A binder for this secreted protein faces a chemical problem: it must cover nonpolar side chains spread over several helices while accommodating the acidic residues and backbone polar groups around them. Burying the first is favorable, but the others need partners if they give up water. All structures and binding effects described here are predicted by computation, not measured.

Target sequence: MWWLAVAMLEPVADEAPEDLVRHIVRTTGIPPAVAARVVSDVMGYFVETAEEYVLRRHGELQAQGVPNARIWPRLRDELDVRPVAAPPLSERQLRRIVYG

Starting minibinder sequence: SGLSEEELRRLAREELRERAEGFIRVMEKAEPESERLRELKEEALRLSRRGLRKVEEGDLEGARKDLEAALRKMVLYTIKSMVDRARRAQ

Structure prediction before any mutation:
């Protein structure tokens, strides 16, 4: 069944697993509501796809005033260290993800 | 109609491989500051490498289970590291 890969891509960001949240609360003592938010955010970091990262990160850099010519090589460098080992993406492919 | 079962399996295999390799890359760079963090790092790496081996062997369901377990260890590592650092800063 192919949904295995889709399950790894499906957003867990909407709802953190309750058993993981409860374990974090038990072992760290942070408040349950905070633990739920942090678990969701950290899981999102590890499961965010290359395309999702490029879209989000380009928007952040553009809002900071970084010109596109400098954004593309920076995105390629950042993707090299993300948890998802994407194939090398060219500037044209990055531009296509952002602008279509 | 959608993609064939064979094509969907091929895509799932590639996705699982990419996940395993990314998890390994991130966790290999982690610098644990406590014995518990070191154990979590080692467990996450063991599970990710086992999952990658299962991808190469064609056991995609087993690989998925291993990578889900690795993800849970990596999340625990990250959060515990953050809490430990916050407490030391106080």
């Amino acid at each position: 069944m192919w949904w295995l890969a889709v399950a790894m891509l499906e957003p867990v960001a909407d709802e953190a697993p309750e058993d993981l949240v409860r374990h974090i609360v038990r072992t760290t003592g942070i408040p349950p509501a905070v633990a739920a938010r942090v678990v969701s955010d950290v899981m999102g970091y590890f499961v965010e796809t290359a395309e999702e990262y490029v879209l989000r990160r380009h928007g952040e850099l553009q809002a900071q005033g970084v010109p596109n010519a400098r954004i593309w090589p920076r995105l390629r460098d950042e993707l090299d260290v993300r948890p998802v080992a994407a194939p090398p993406l060219s500037e044209r492919q990055l531009r296509r993800i952002v602008y279509g | 109609s959608g993609l064939s079962e064979e094509e969907l399996r091929r895509l799932a295999r590639e996705e699982l491989r990419e996940r395993a390799e990314g998890f390994i890359r991130v966790m290999e760079k982690a610098e644990p500051e406590s014995e518990r963090l070191r154990e979590l790092k080692e467990e996450a790496l063991r599970l990710s490498r086992r999952g990658l081996r299962k991808v190469e062997e064609g056991d995609l369901e087993g690989a998925r289970k291993d990578l889900e377990a690795a993800l849970r260890k990596m999340v625990l590592y990250t959060i515990k590291s953050m809490v430990d650092r916050a407490r030391r800063a106080q």

The binder engages through two helices. On its first, R19 hydrogen-bonds to the backbone of target F46 and V47. Its third lays L71, M74, V75, L76, T78 and I79 across a surface that includes target L20, I24, V39, V42 and F46. Each candidate is made from, and compared with, the working design, the best so far.

## Candidate 1

With V26->Y and K29->R, the binder is predicted to bind better. On the first helix, valine meets only target P83, whereas tyrosine also reaches Y45 and F46. Arginine trades lysine's faint contact with target V81 for a hydrogen bond to the D80 backbone. Either the aromatic burial or the polar bond could be responsible, and both mutations enter the working design.

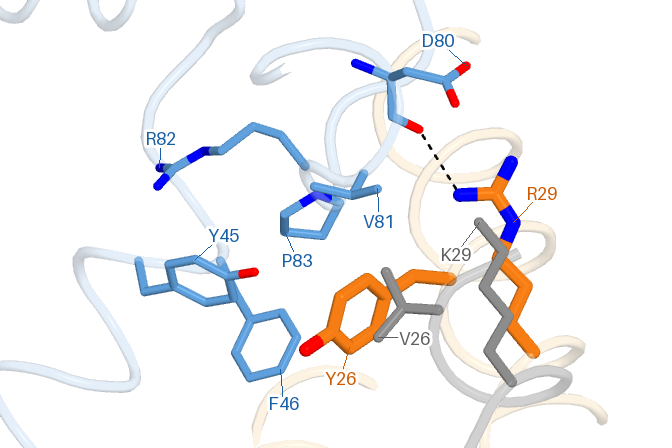
V26->Y and K29->R near target Y45, F46, D80 and P83, with old side chains gray, new ones orange and target residues blue. Throughout, dashed lines are the polar contacts of just the one model drawn; a bond that most other predictions lack is treated as absent in the text.

## Candidate 2

R9->D with Y26->L is predicted to bind far worse. No reliable pose emerges, so the new contacts are unknown. Binder R9 only grazes target W2, which makes the loss of the tyrosine ring against target Y45, F46 and P83 the likelier cause.

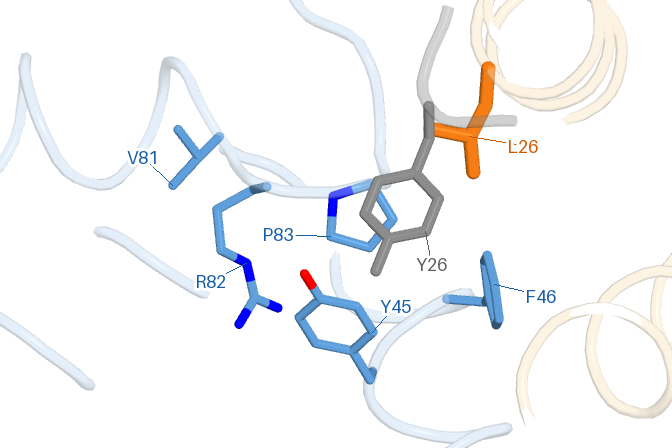
Y26->L beside target Y45, F46 and P83.

## Candidate 3

The third-helix pair E61->V and T78->W is predicted to bind worse. Position 61 stays marginal. Tryptophan extends threonine's contact with target V42 to Y45 and F46, but the pose shifts: binder L76 leaves target I24, and binder R87 loses its hydrogen bond to target T28. The large ring may fit only by displacing the helix.

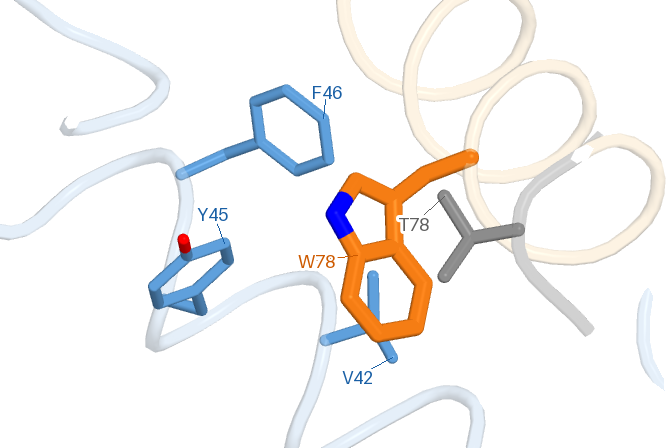
T78->W beside target V42, Y45 and F46.

## Candidate 4

Introducing E15->K and L76->I gives a candidate predicted to bind better. Position 15 merely exchanges a glancing contact with target T49 for one with A7, and isoleucine covers target L20, H23 and I24 just as leucine does. These contacts do not explain the gain. Both mutations are kept.

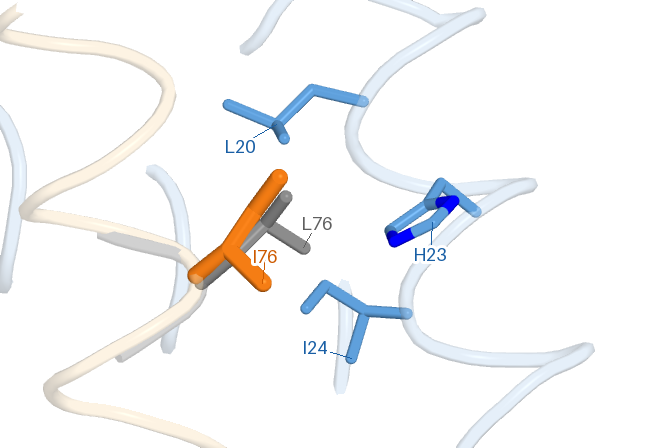
L76->I beside target L20, H23 and I24.

## Candidate 5

E5->D and L8->Y leave predicted binding about the same. Near the binder's amino terminus, the shorter acid lets go of target M1, while tyrosine settles against it more fully than leucine. The effects may cancel, and neither mutation is kept.

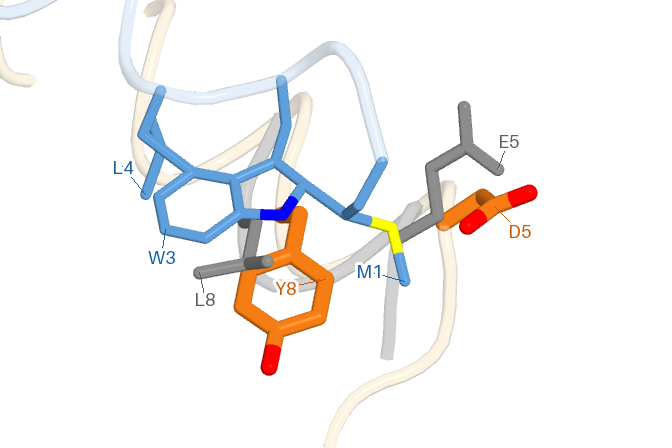
E5->D and L8->Y near target M1, W3 and L4.

## Candidate 6

After the charge reversals E5->K and R19->E, the design is predicted to bind far worse. Binder R19 lies against target L9 and V47 and hydrogen-bonds to the backbone of M8, F46 and V47. Glutamate cannot donate such bonds and only brushes target V6. This probably matters most, although position 5 also loses target M1.

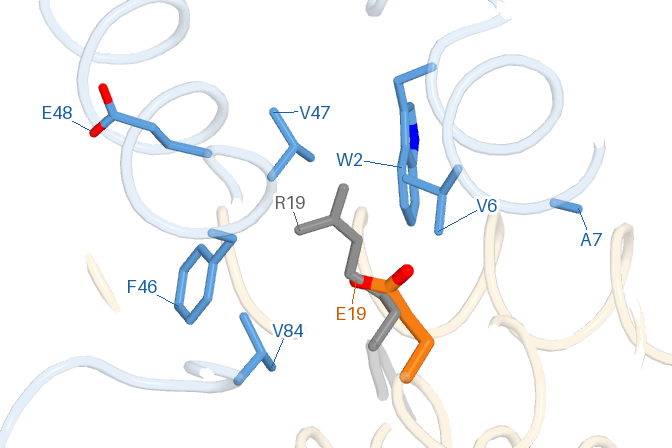
R19->E near target V6, F46 and V47.

## Candidate 7

Predicted binding is essentially unchanged by L16->F and R72->Q. Phenylalanine rests on target A7 as leucine does. Glutamine gives up arginine's salt bridge to target D19 and most of its contact with L20, suggesting that this ion pair contributes little. The working design stands.

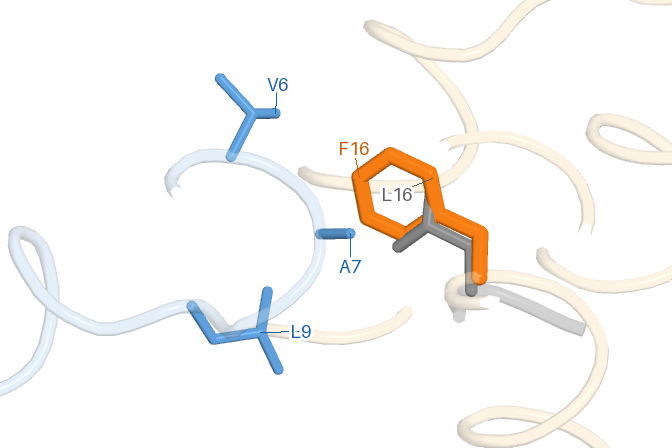
L16->F beside target V6, A7 and L9.

## Candidate 8

Combining K15->L with V75->L yields a design predicted to bind far worse. Position 15 makes fuller contact with target A7. Binder V75 nests among target L20, V39, V42 and M43, while leucine loses V39 and reaches F46 instead. Binder L71 also comes away from target V47. The longer side chain may seat poorly, though it is just as nonpolar.

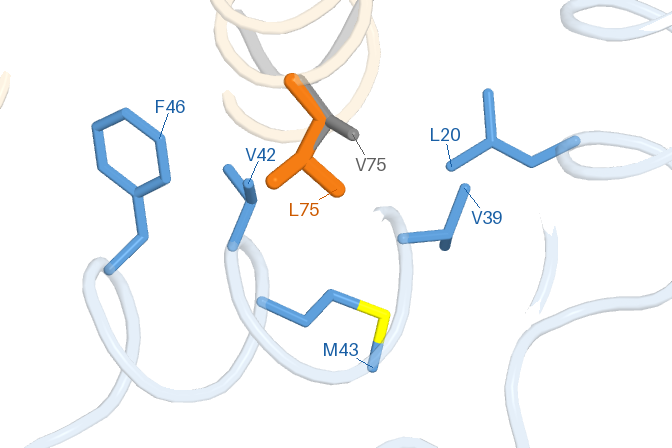
V75->L among target L20, V39, V42, M43 and F46.

## Candidate 9

V75->L and T78->L together are predicted to bind far worse. Both original residues are small, beta-branched and in contact with target V42. Enlarging them may crowd the middle of the interface, but there is no dependable pose to confirm this.

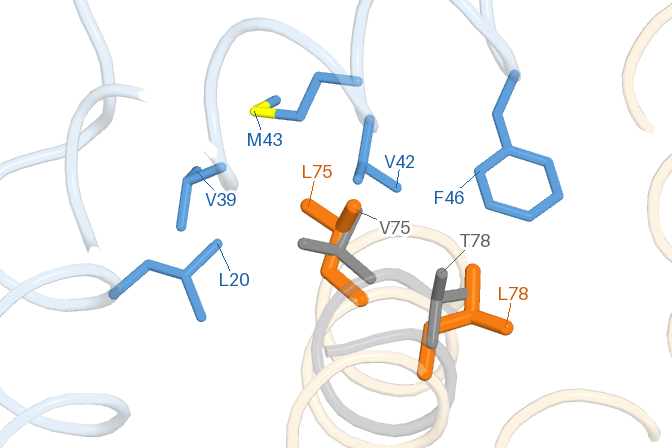
V75->L and T78->L near target V39, V42 and F46.

## Candidate 10

With R9->E and R64->K, the binder is predicted to bind about equally well. Position 9 still skims target W3, and lysine preserves the contact with target V6. Charge at position 9 seems unimportant, and neither mutation is adopted.

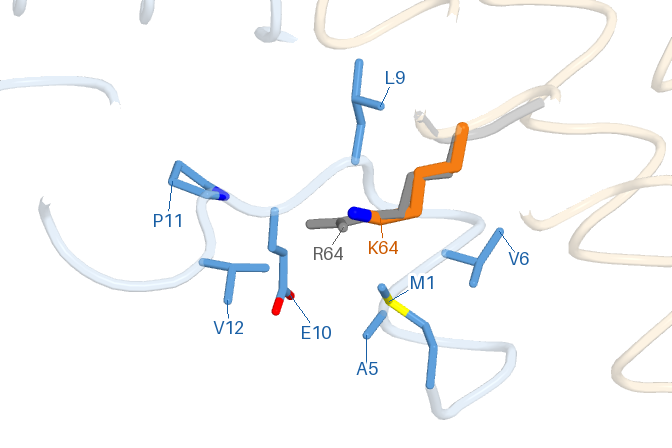
R64->K near target V6, L9 and E10.

## Candidate 11

The candidate carrying E68->D and V75->L is predicted to bind far worse. Position 68 remains peripheral. Leucine again exchanges target V39 for F46, while on the first helix Y26 loses target Y45 and R29 loses its bond to target D80. V75->L has now fared badly with three different partners, making it the probable cause.

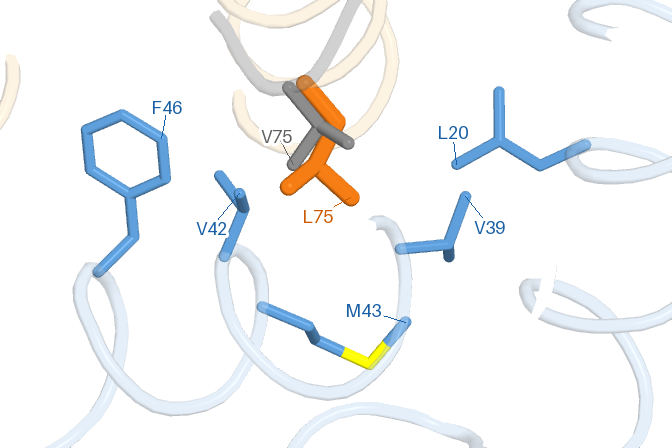
V75->L beside target L20, V39, V42, M43 and F46.

## Candidate 12

E5->L with F23->N is predicted to bind worse. Position 5 moves from target M1 to W3. Binder F23 lightly meets target L9 and F46, but asparagine holds no lasting contact. A small polar residue may suit this nonpolar neighborhood poorly.

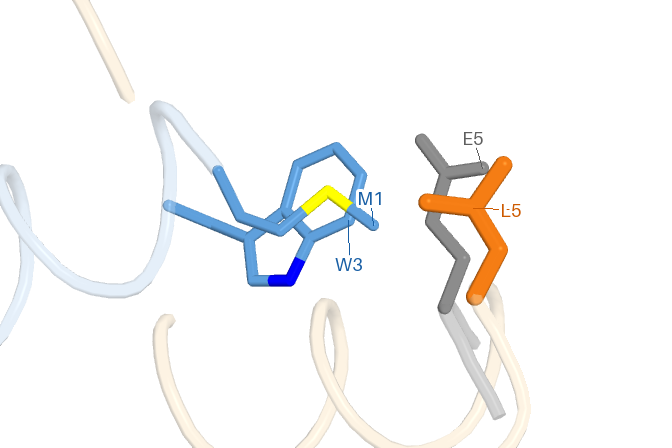
E5->L near target M1 and W3.

## Candidate 13

When K15->M joins L71->F, the design is predicted to bind worse. Methionine reaches target W2, and phenylalanine adds target M43 to leucine's F46 and V47. The contacts offer no clear explanation, but touching more of the target evidently guarantees no gain.

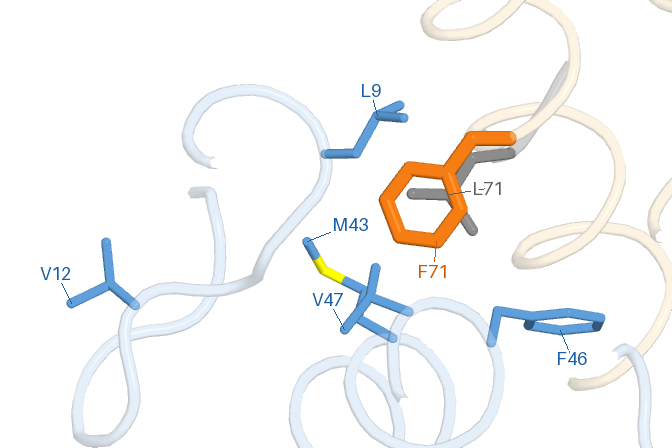
L71->F beside target M43, F46 and V47.

## Candidate 14

E18->R and R19->Y make little difference to predicted binding. Where glutamate rests on target A85, arginine bonds to its backbone and pairs with target E51. Tyrosine retains position 19's contacts with target L9 and V47, but of the backbone bonds keeps only that to V47. It may be an adequate substitute, or R18 may compensate. Neither is carried forward.

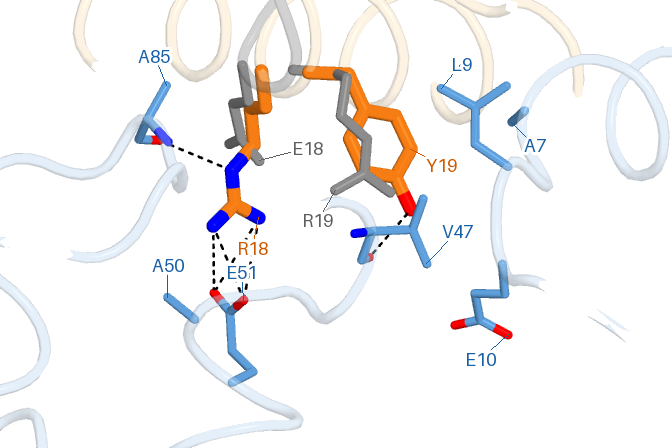
E18->R and R19->Y near target L9, V47, E51 and A85.

## Candidate 15

A12->V and F23->W produce a design predicted to bind better. Valine sits more loosely against target W3 than alanine does. Tryptophan turns a slight contact with target F46 into close packing and hydrogen-bonds to its backbone, which phenylalanine's ring cannot do. Binder R25 also gains a bond to target D80, and binder Y26 reaches target R82. The indole is the plausible, though unisolated, source of the gain, and both mutations are kept.

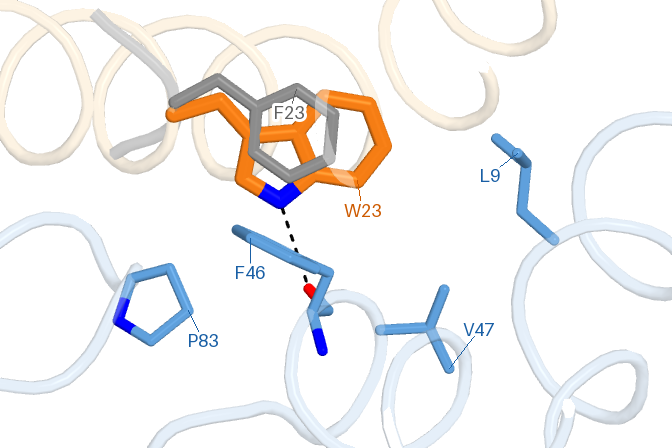
F23->W beside target L9, F46, V47 and P83.

## Candidate 16

The pair L8->F and R64->Y is predicted to bind much as before. Position 8 moves from target W2 to L4 and A5, and position 64 from the edge of target M8 onto A7. Rearranging contacts along this amino-terminal stretch appears to achieve little, and the working design stays.

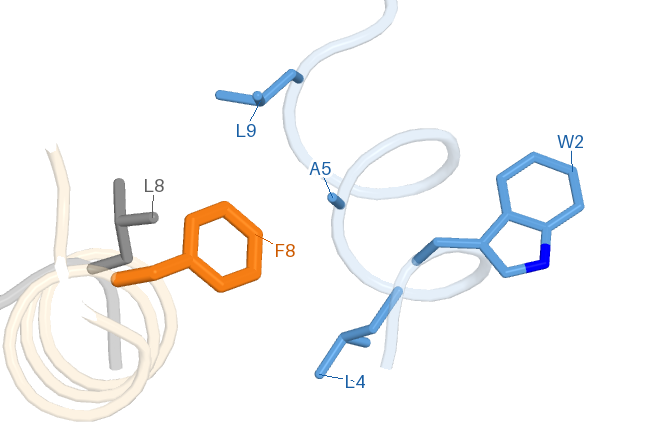
L8->F near target W2, L4 and A5.

## Candidate 17

With V75->W and K80->N, the binder is predicted to bind far worse. Position 80 remains loosely beside target T27 and T28. Tryptophan, like leucine, gives up target V39 for F46, while binder W23 loses its packing against F46 and binder R25 its salt bridge to target D80. Bulk at position 75 again seems to disturb both helices.

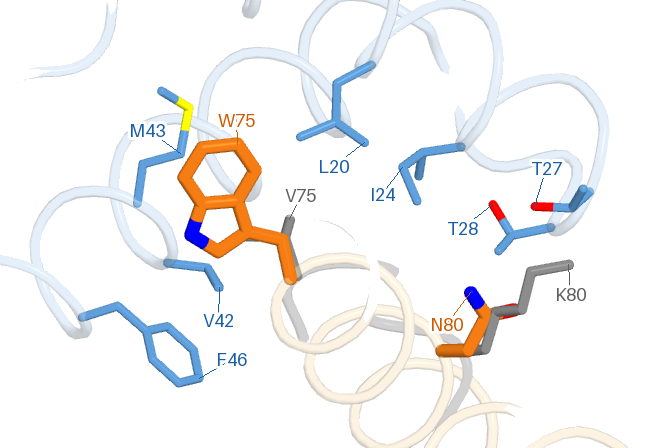
V75->W and K80->N near target L20, T27, T28, V42 and F46.

## What the target favors

The best design is candidate 15, predicted to bind far better than the start. It carries A12->V, E15->K, F23->W, V26->Y, K29->R and L76->I.

Final sequence: SGLSEEELRRLVREKLRERAEGWIRYMERAEPESERLRELKEEALRLSRRGLRKVEEGDLEGARKDLEAALRKMVIYTIKSMVDRARRAQ

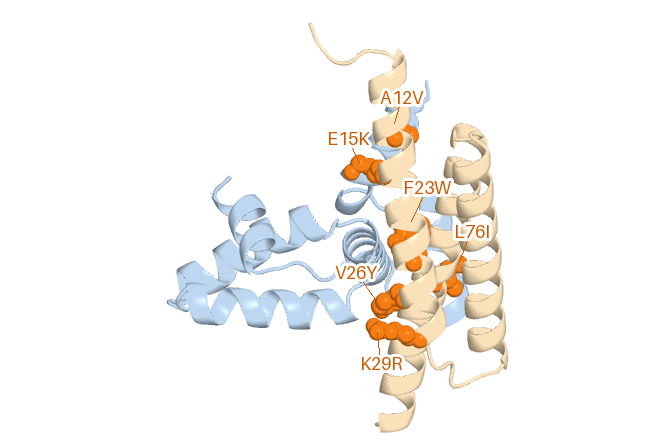
The final complex, with the target pale blue, the binder pale orange and side chains that differ from the start as orange spheres.

On the binder's third helix, the predictions favor modest, mostly aliphatic side chains: L71 against target F46 and V47, V75 among target L20, V39, V42 and M43, I76 and I79 around target I24, and T78 on target V42. On the first helix they favor aromatic W23 and Y26 around target F46, arginines at 25 and 29 for target D80, and a residue at 19 that both covers target V47 and donates a hydrogen bond to its backbone.

Because mutations come in pairs, individual roles remain inferences. With that caution, the predictions argue against an acid at binder position 19, smaller nonaromatic residues at 23 and 26, and extra bulk at 71, 78 and especially 75.